User: How can a nanobody grip a patch of β-strands where charged side chains lie among aromatic and aliphatic ones? The target is a GOLD domain-containing protein from Flavobacteriales.

Target sequence: MKSLLKISLAAIIFGISFTSCKDDDDYQTIESVDKVKIDSVKIVNDTMDVFSVQSIRTYSTYSSGCKGFYGYDYVHLSDLERDITAYQFTTNGPCTQAIYTGANQINFRPQKVGTYTFKFWNGDNSWITKTIVVE

Starting nanobody: EVQLVESGGGVVQPGGSLRLSCAASGFTSTISILYWYRQAAGIERELIATIDSDGDTRYVDSVKGRFTISRDNSENTMYLQMNSLRAEDTGLYYCARRELFSNNQQYWGQGTLVTVSS

Model: It has to cover nonpolar surface while offering partners to the polar groups it shields from water. Every binding effect here is a prediction drawn from computed structures, with nothing measured. Numbering runs sequentially along each chain, not by an antibody scheme. Each trial edits the best design so far, the template, and is compared with it.

User: What do Tyr35Lys in CDR1 and Arg58Gly in CDR2 do?

Model: The variant is predicted to bind much more weakly. In the template, Tyr35 hydrogen-bonds to target Asp73, while Arg58 forms a salt bridge with target Asp83 and lies against Trp127. Glycine has no side chain to do either job, but the variant cannot be placed reliably, so neither edit can be singled out.

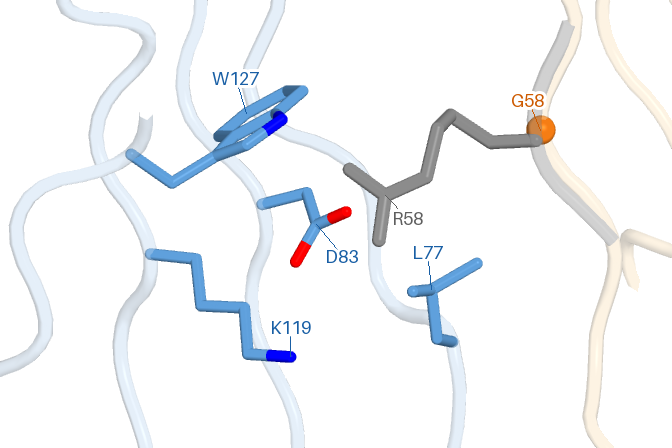
Arg58Gly, overlaid on the template's pose near target Leu77, Asp83, Lys119 and Trp127, with the old side chain gray, the new residue orange and the target blue. These views use one predicted model apiece and draw its polar contacts as dashes; the description keeps to bonds found in a majority of the models.

User: What about Asp52Pro in CDR2 with Leu100Gly in CDR3?

Model: These edits are predicted to be strongly deleterious. Binder Asp52 pairs with target Lys35, and binder Leu100 rests on target Tyr87 while its backbone hydrogen-bonds to Tyr70. No dependable pose emerges, plausibly because proline removes a charge and glycine removes nonpolar bulk.

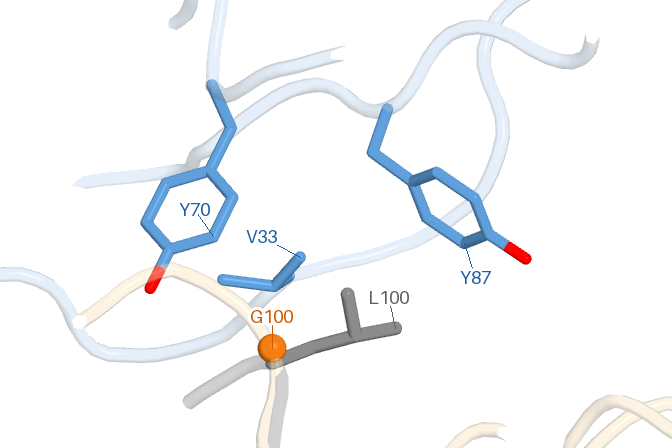
Leu100Gly, overlaid on the template's pose near target Val33, Tyr70 and Tyr87.

User: And Gly55Asp in CDR2 with Asn104Asp in CDR3?

Model: Predicted affinity is higher, and this becomes the template. Binder position 55 makes no lasting target contact either way. Asn104 only grazes target Tyr70, whereas Asp104 settles against it. That closer fit may help, though the trial does not separate the edits.

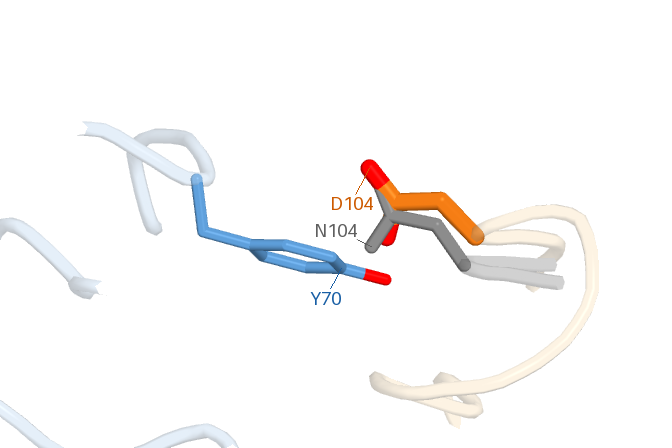
Asn104Asp beside target Tyr70.

User: How do Ile31Asn in CDR1 and Ser53Thr in CDR2 fare?

Model: They are computed to be favorable, and both are carried forward. In the template, Ile31 just brushes target Ser32 and Val33, but the amide of Asn31 hydrogen-bonds to the Val33 backbone. Ser53 scarcely reaches target Lys35 and Tyr87, while Thr53, with its extra methyl group, packs against Tyr87. Either contact could contribute.

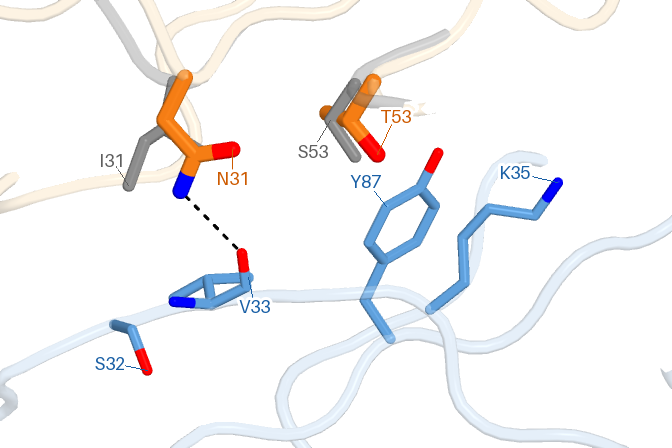
Ser53Thr and Ile31Asn with target Ser32, Val33, Lys35 and Tyr87.

User: What happens with Arg58Val and, in CDR3, Phe101Arg?

Model: The pair is predicted to destabilize the complex, so the template stays. Val58 touches target Leu77 in place of Asp83 and Trp127. Phe101 covers target Ile30, Glu31 and Ser32; Arg101 gives up Ser32 but adds a hydrogen bond to the Glu31 backbone. The new contacts apparently fail to repay the losses, which include the Asp83 salt bridge.

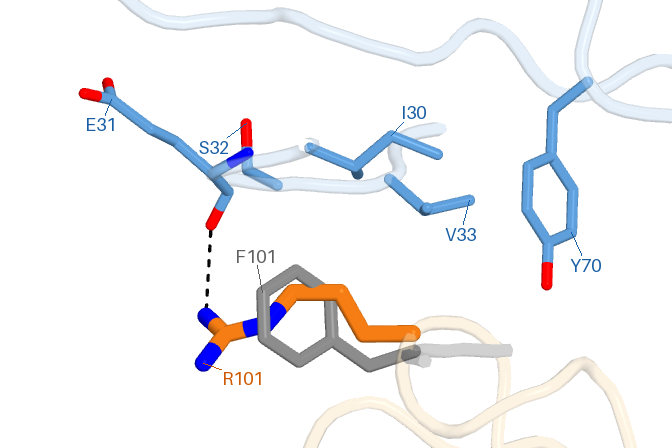
Phe101Arg with target Ile30, Glu31, Ser32, Val33 and Tyr70.

User: What about Ile33Trp in CDR1 with Asp104Met?

Model: Predicted affinity is far lower. Binder Ile33 fits against target Asp73 and Tyr87, and Asp104 against target Tyr70. An indole may be too large for the space isoleucine fills, but the variant's placement is uncertain and methionine could share the blame.

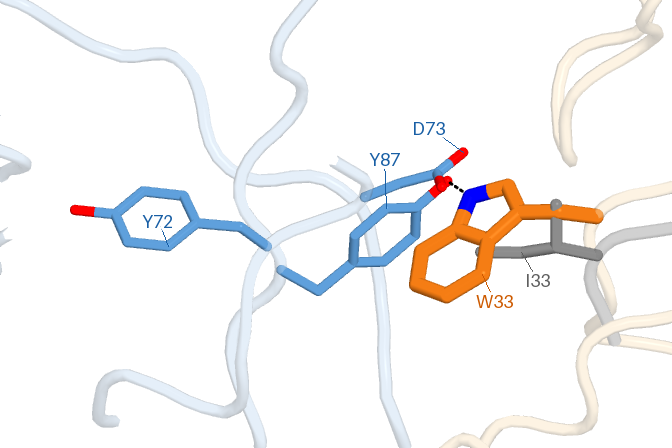
Ile33Trp with target Tyr72, Asp73 and Tyr87.

User: And Asp54Asn with Arg58Asn, both in CDR2?

Model: This trial is computed to be highly unfavorable. Asn54 still lies against target Lys35 but loses aspartate's salt bridge. Asn58 trades the salt bridge with target Asp83 for a hydrogen bond, and touches Leu77 instead of Trp127. Both amides still reach their partners, which suggests that charge matters beyond contact alone.

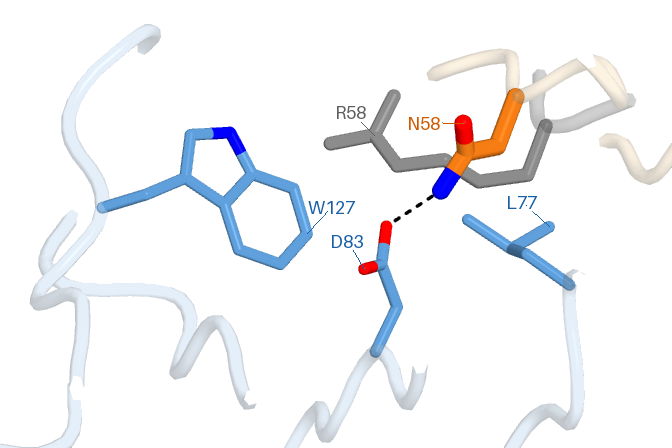
Arg58Asn with target Leu77, Asp83 and Trp127.

User: What do Ile33Tyr and Phe101His do?

Model: They are predicted to destabilize the complex greatly, and no trustworthy pose remains. Tyrosine puts a ring where Ile33 meets target Asp73 and Tyr87, and histidine is more polar than the phenylalanine covering target Ile30 through Ser32. Crowding at binder position 33 would fit the tryptophan result too, though neither ring is tested alone.

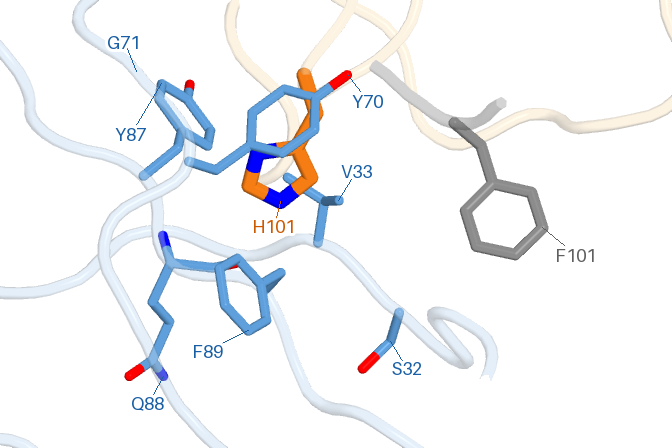
Phe101His, overlaid on the template's pose near target Ser32, Val33, Tyr70 and Tyr87.

User: How about Asp56Phe and Arg58Tyr in CDR2?

Model: The nanobody is predicted to bind far more weakly, and in a different pose. The salt bridges from Asp56 to target Lys35 and from Arg58 to target Asp83 disappear. Phe56 lands on target Ser40, and Tyr58 finds no steady partner. Those charge pairs may help set the binder's orientation.

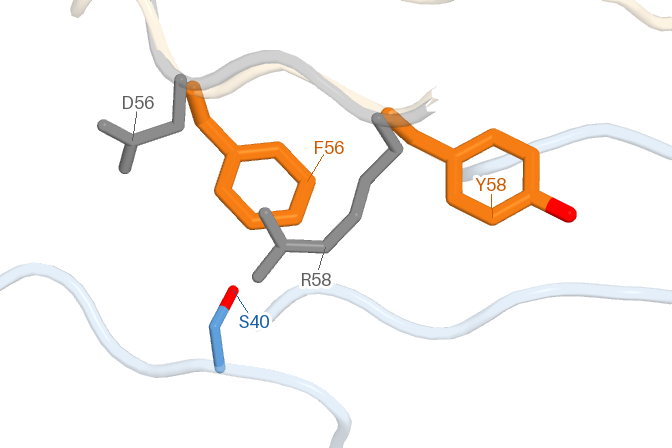
Arg58Tyr and Asp56Phe with target Ser40, the old binder overlaid on the new pose.

User: What comes of Phe101Leu and Ser102Pro in CDR3?

Model: This variant is predicted to bind more tightly and becomes the template. Leu101 keeps target Ile30 and Ser32 and exchanges Glu31 for Val33, a natural partner for an aliphatic side chain. Ser102 has no stable contact, and Pro102 only skims target Tyr70. Proline might stiffen the loop, but its share is unresolved.

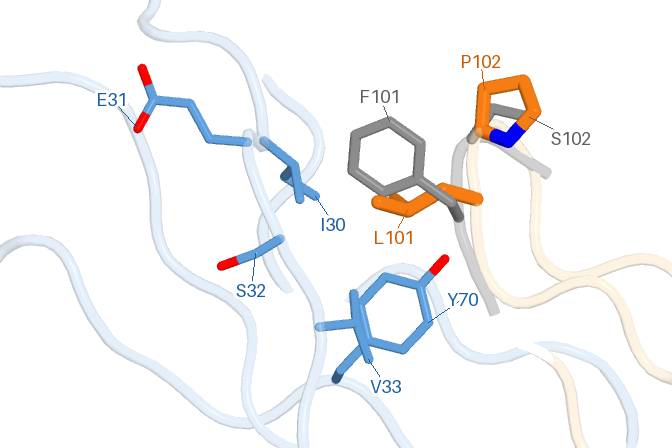
Phe101Leu and Ser102Pro with target Ile30, Glu31, Ser32, Val33 and Tyr70, the old binder overlaid on the new pose.

User: And Tyr35Arg with Arg98Thr in CDR3?

Model: The edits are predicted to be deleterious. Arg35 turns tyrosine's hydrogen bond with target Asp73 into a salt bridge, but Thr98 loses arginine's hydrogen bond to the target Tyr72 backbone. Packing also lapses between binder Thr53 and target Tyr87, and from binder Leu100 and Asp104 to target Tyr70. The new charge pair seems not to offset this wider loosening.

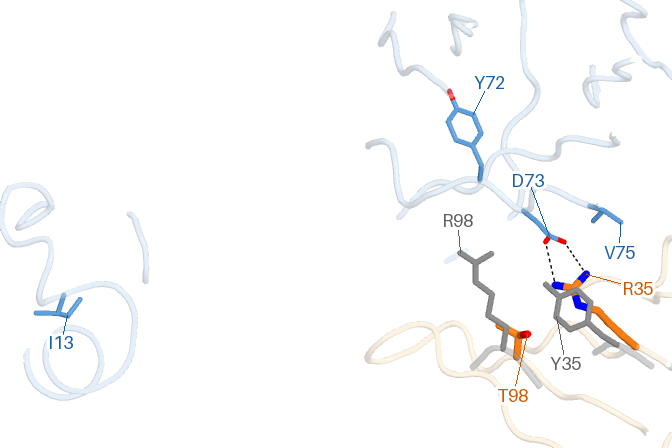
Tyr35Arg and Arg98Thr with target Ile13, Tyr72, Asp73 and Val75.

User: What about Asp54Glu with Arg98Val?

Model: Predicted affinity is much lower, with no reliable pose. Glutamate keeps the charge that binder Asp54 offers target Lys35, but its extra length may spoil the geometry. Valine's side chain cannot replace Arg98's hydrogen bond to the target Tyr72 backbone. Either could be responsible.

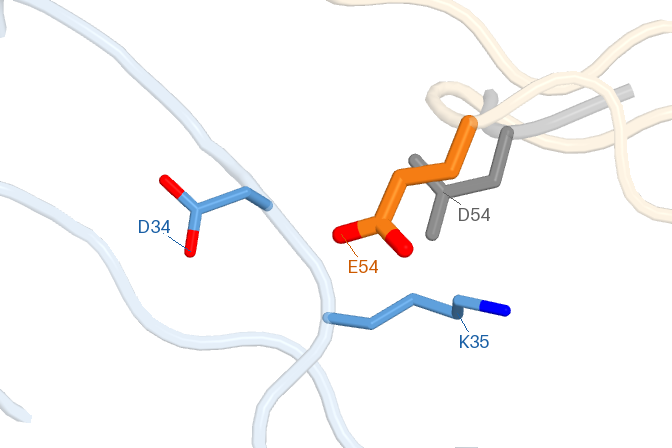
Asp54Glu with target Asp34 and Lys35.

User: How do Arg58Gln and Asp104Gly fare?

Model: They are computed to be unfavorable. Gln58 lies against target Asp83 and Trp127 but forms no salt bridge. Gly104 replaces packing on target Tyr70 with a backbone hydrogen bond. The pose shifts, and binder Leu101 leaves target Ser32. This is consistent with a need for positive charge at position 58, without isolating it.

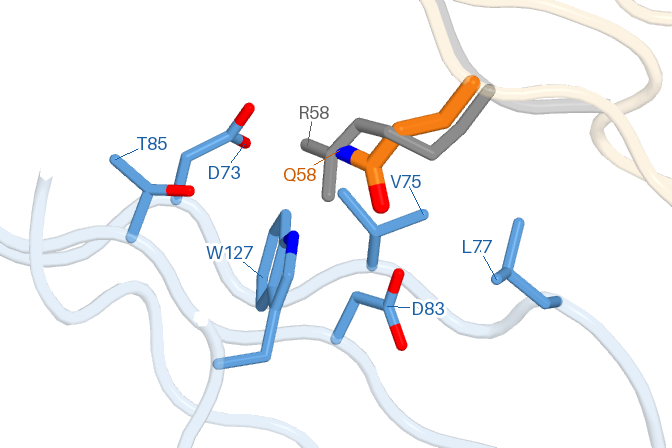
Arg58Gln with target Asp73, Val75, Leu77, Asp83, Thr85 and Trp127.

User: What if Thr53Ser and Leu101Phe restore the starting residues there?

Model: The result is predicted to bind more weakly. Ser53 hardly reaches target Tyr87, which threonine packs against, and Phe101 keeps target Ile30 and Val33 but loses Ser32. Binder Pro102 gains a backbone hydrogen bond to target Tyr70, while Leu100 and Asp104 stop packing on that residue. Threonine and leucine together appear to fit better.

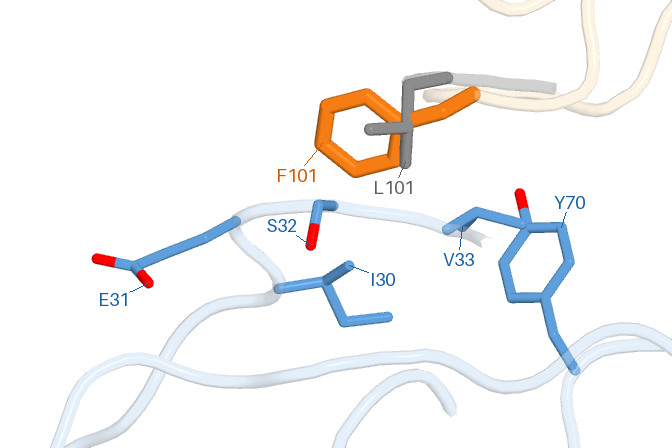
Leu101Phe with target Ile30, Glu31, Ser32, Val33 and Tyr70.

User: And Tyr59Ile in CDR2 with Leu100Ile?

Model: This pair is predicted to be strongly deleterious. Either residue at binder position 59 only grazes target Leu77. Ile100 keeps leucine's packing on target Val33, Tyr70 and Tyr87 and its backbone hydrogen bond, and binder Asp104 even gains a hydrogen bond to Tyr70. The contacts do not explain the result.

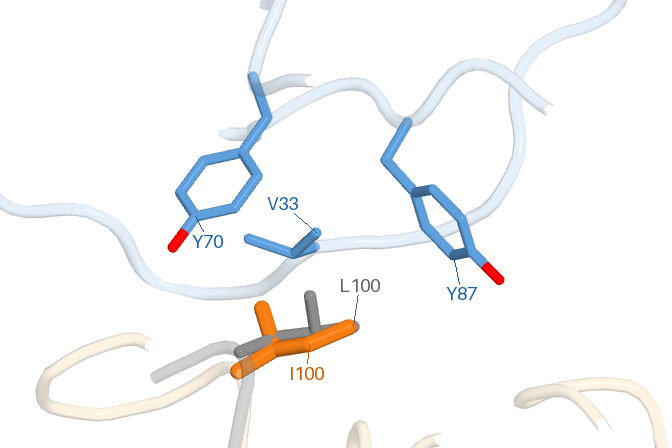
Leu100Ile with target Val33, Tyr70 and Tyr87.

User: What do Leu101Val and Asp104Leu do?

Model: They are predicted to destabilize the complex severely. The shorter Val101 keeps target Val33 but loses Ile30 and Ser32, while Leu104 touches target Gly71 as well as Tyr70. The pose shifts: binder Thr53 and Leu100 lose their packing on target Tyr87 and Tyr70 respectively, Arg98 loses its hydrogen bond, and Arg58 nears the similarly charged target Lys119. A new backbone hydrogen bond from binder Asn103 to target Tyr70 seems too little to compensate.

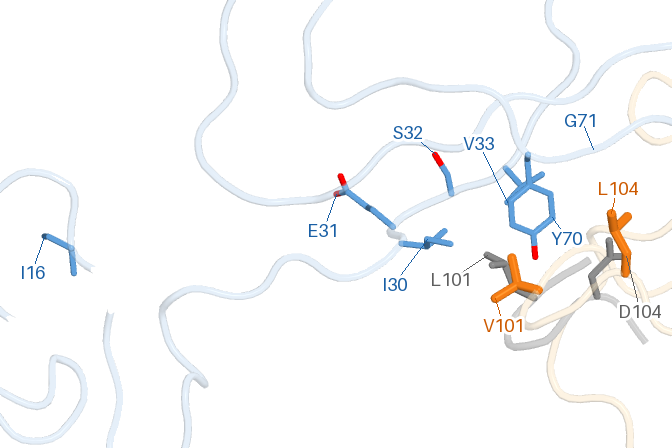
Leu101Val and Asp104Leu with target Ile30, Glu31, Ser32, Val33, Tyr70 and Gly71.

User: Which design is best overall?

Model: It is the template carrying Ile31Asn, Ser53Thr, Gly55Asp, Phe101Leu, Ser102Pro and Asn104Asp. Its predicted affinity is far higher than the starting design's, and its interface is modeled with confidence.

Final nanobody: EVQLVESGGGVVQPGGSLRLSCAASGFTSTNSILYWYRQAAGIERELIATIDTDDDTRYVDSVKGRFTISRDNSENTMYLQMNSLRAEDTGLYYCARRELLPNDQQYWGQGTLVTVSS

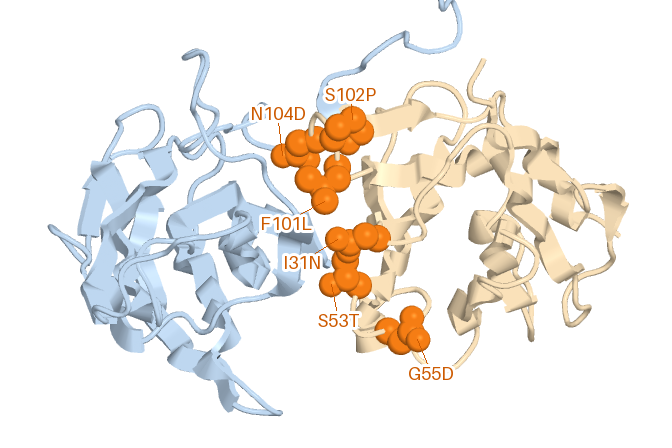
The final complex, with the target pale blue, the binder pale orange and side chains that differ from the start as orange spheres.

User: What does this target want from a binder?

Model: The predictions favor matched charges in CDR2: Asp52, Asp54 and Asp56 around target Lys35, and Arg58 pairing with target Asp83 beside Trp127. In CDR3 they favor leucines, with Leu100 on target Val33, Tyr70 and Tyr87, and Leu101 on target Ile30, Ser32 and Val33. Compact side chains complete the packing, Ile33 and Thr53 against target Tyr87 and Asp104 against target Tyr70. Hydrogen bonds run from binder Tyr35 to target Asp73, and from binder Asn31 and Arg98 to the target backbone at Val33 and Tyr72.

Because the edits come in pairs, these preferences are inferences. Within that limit, the predictions argue against removing the CDR2 charges, putting large rings at binder position 33, shortening Arg98, or swapping the CDR3 leucines for β-branched residues, however conservative that looks.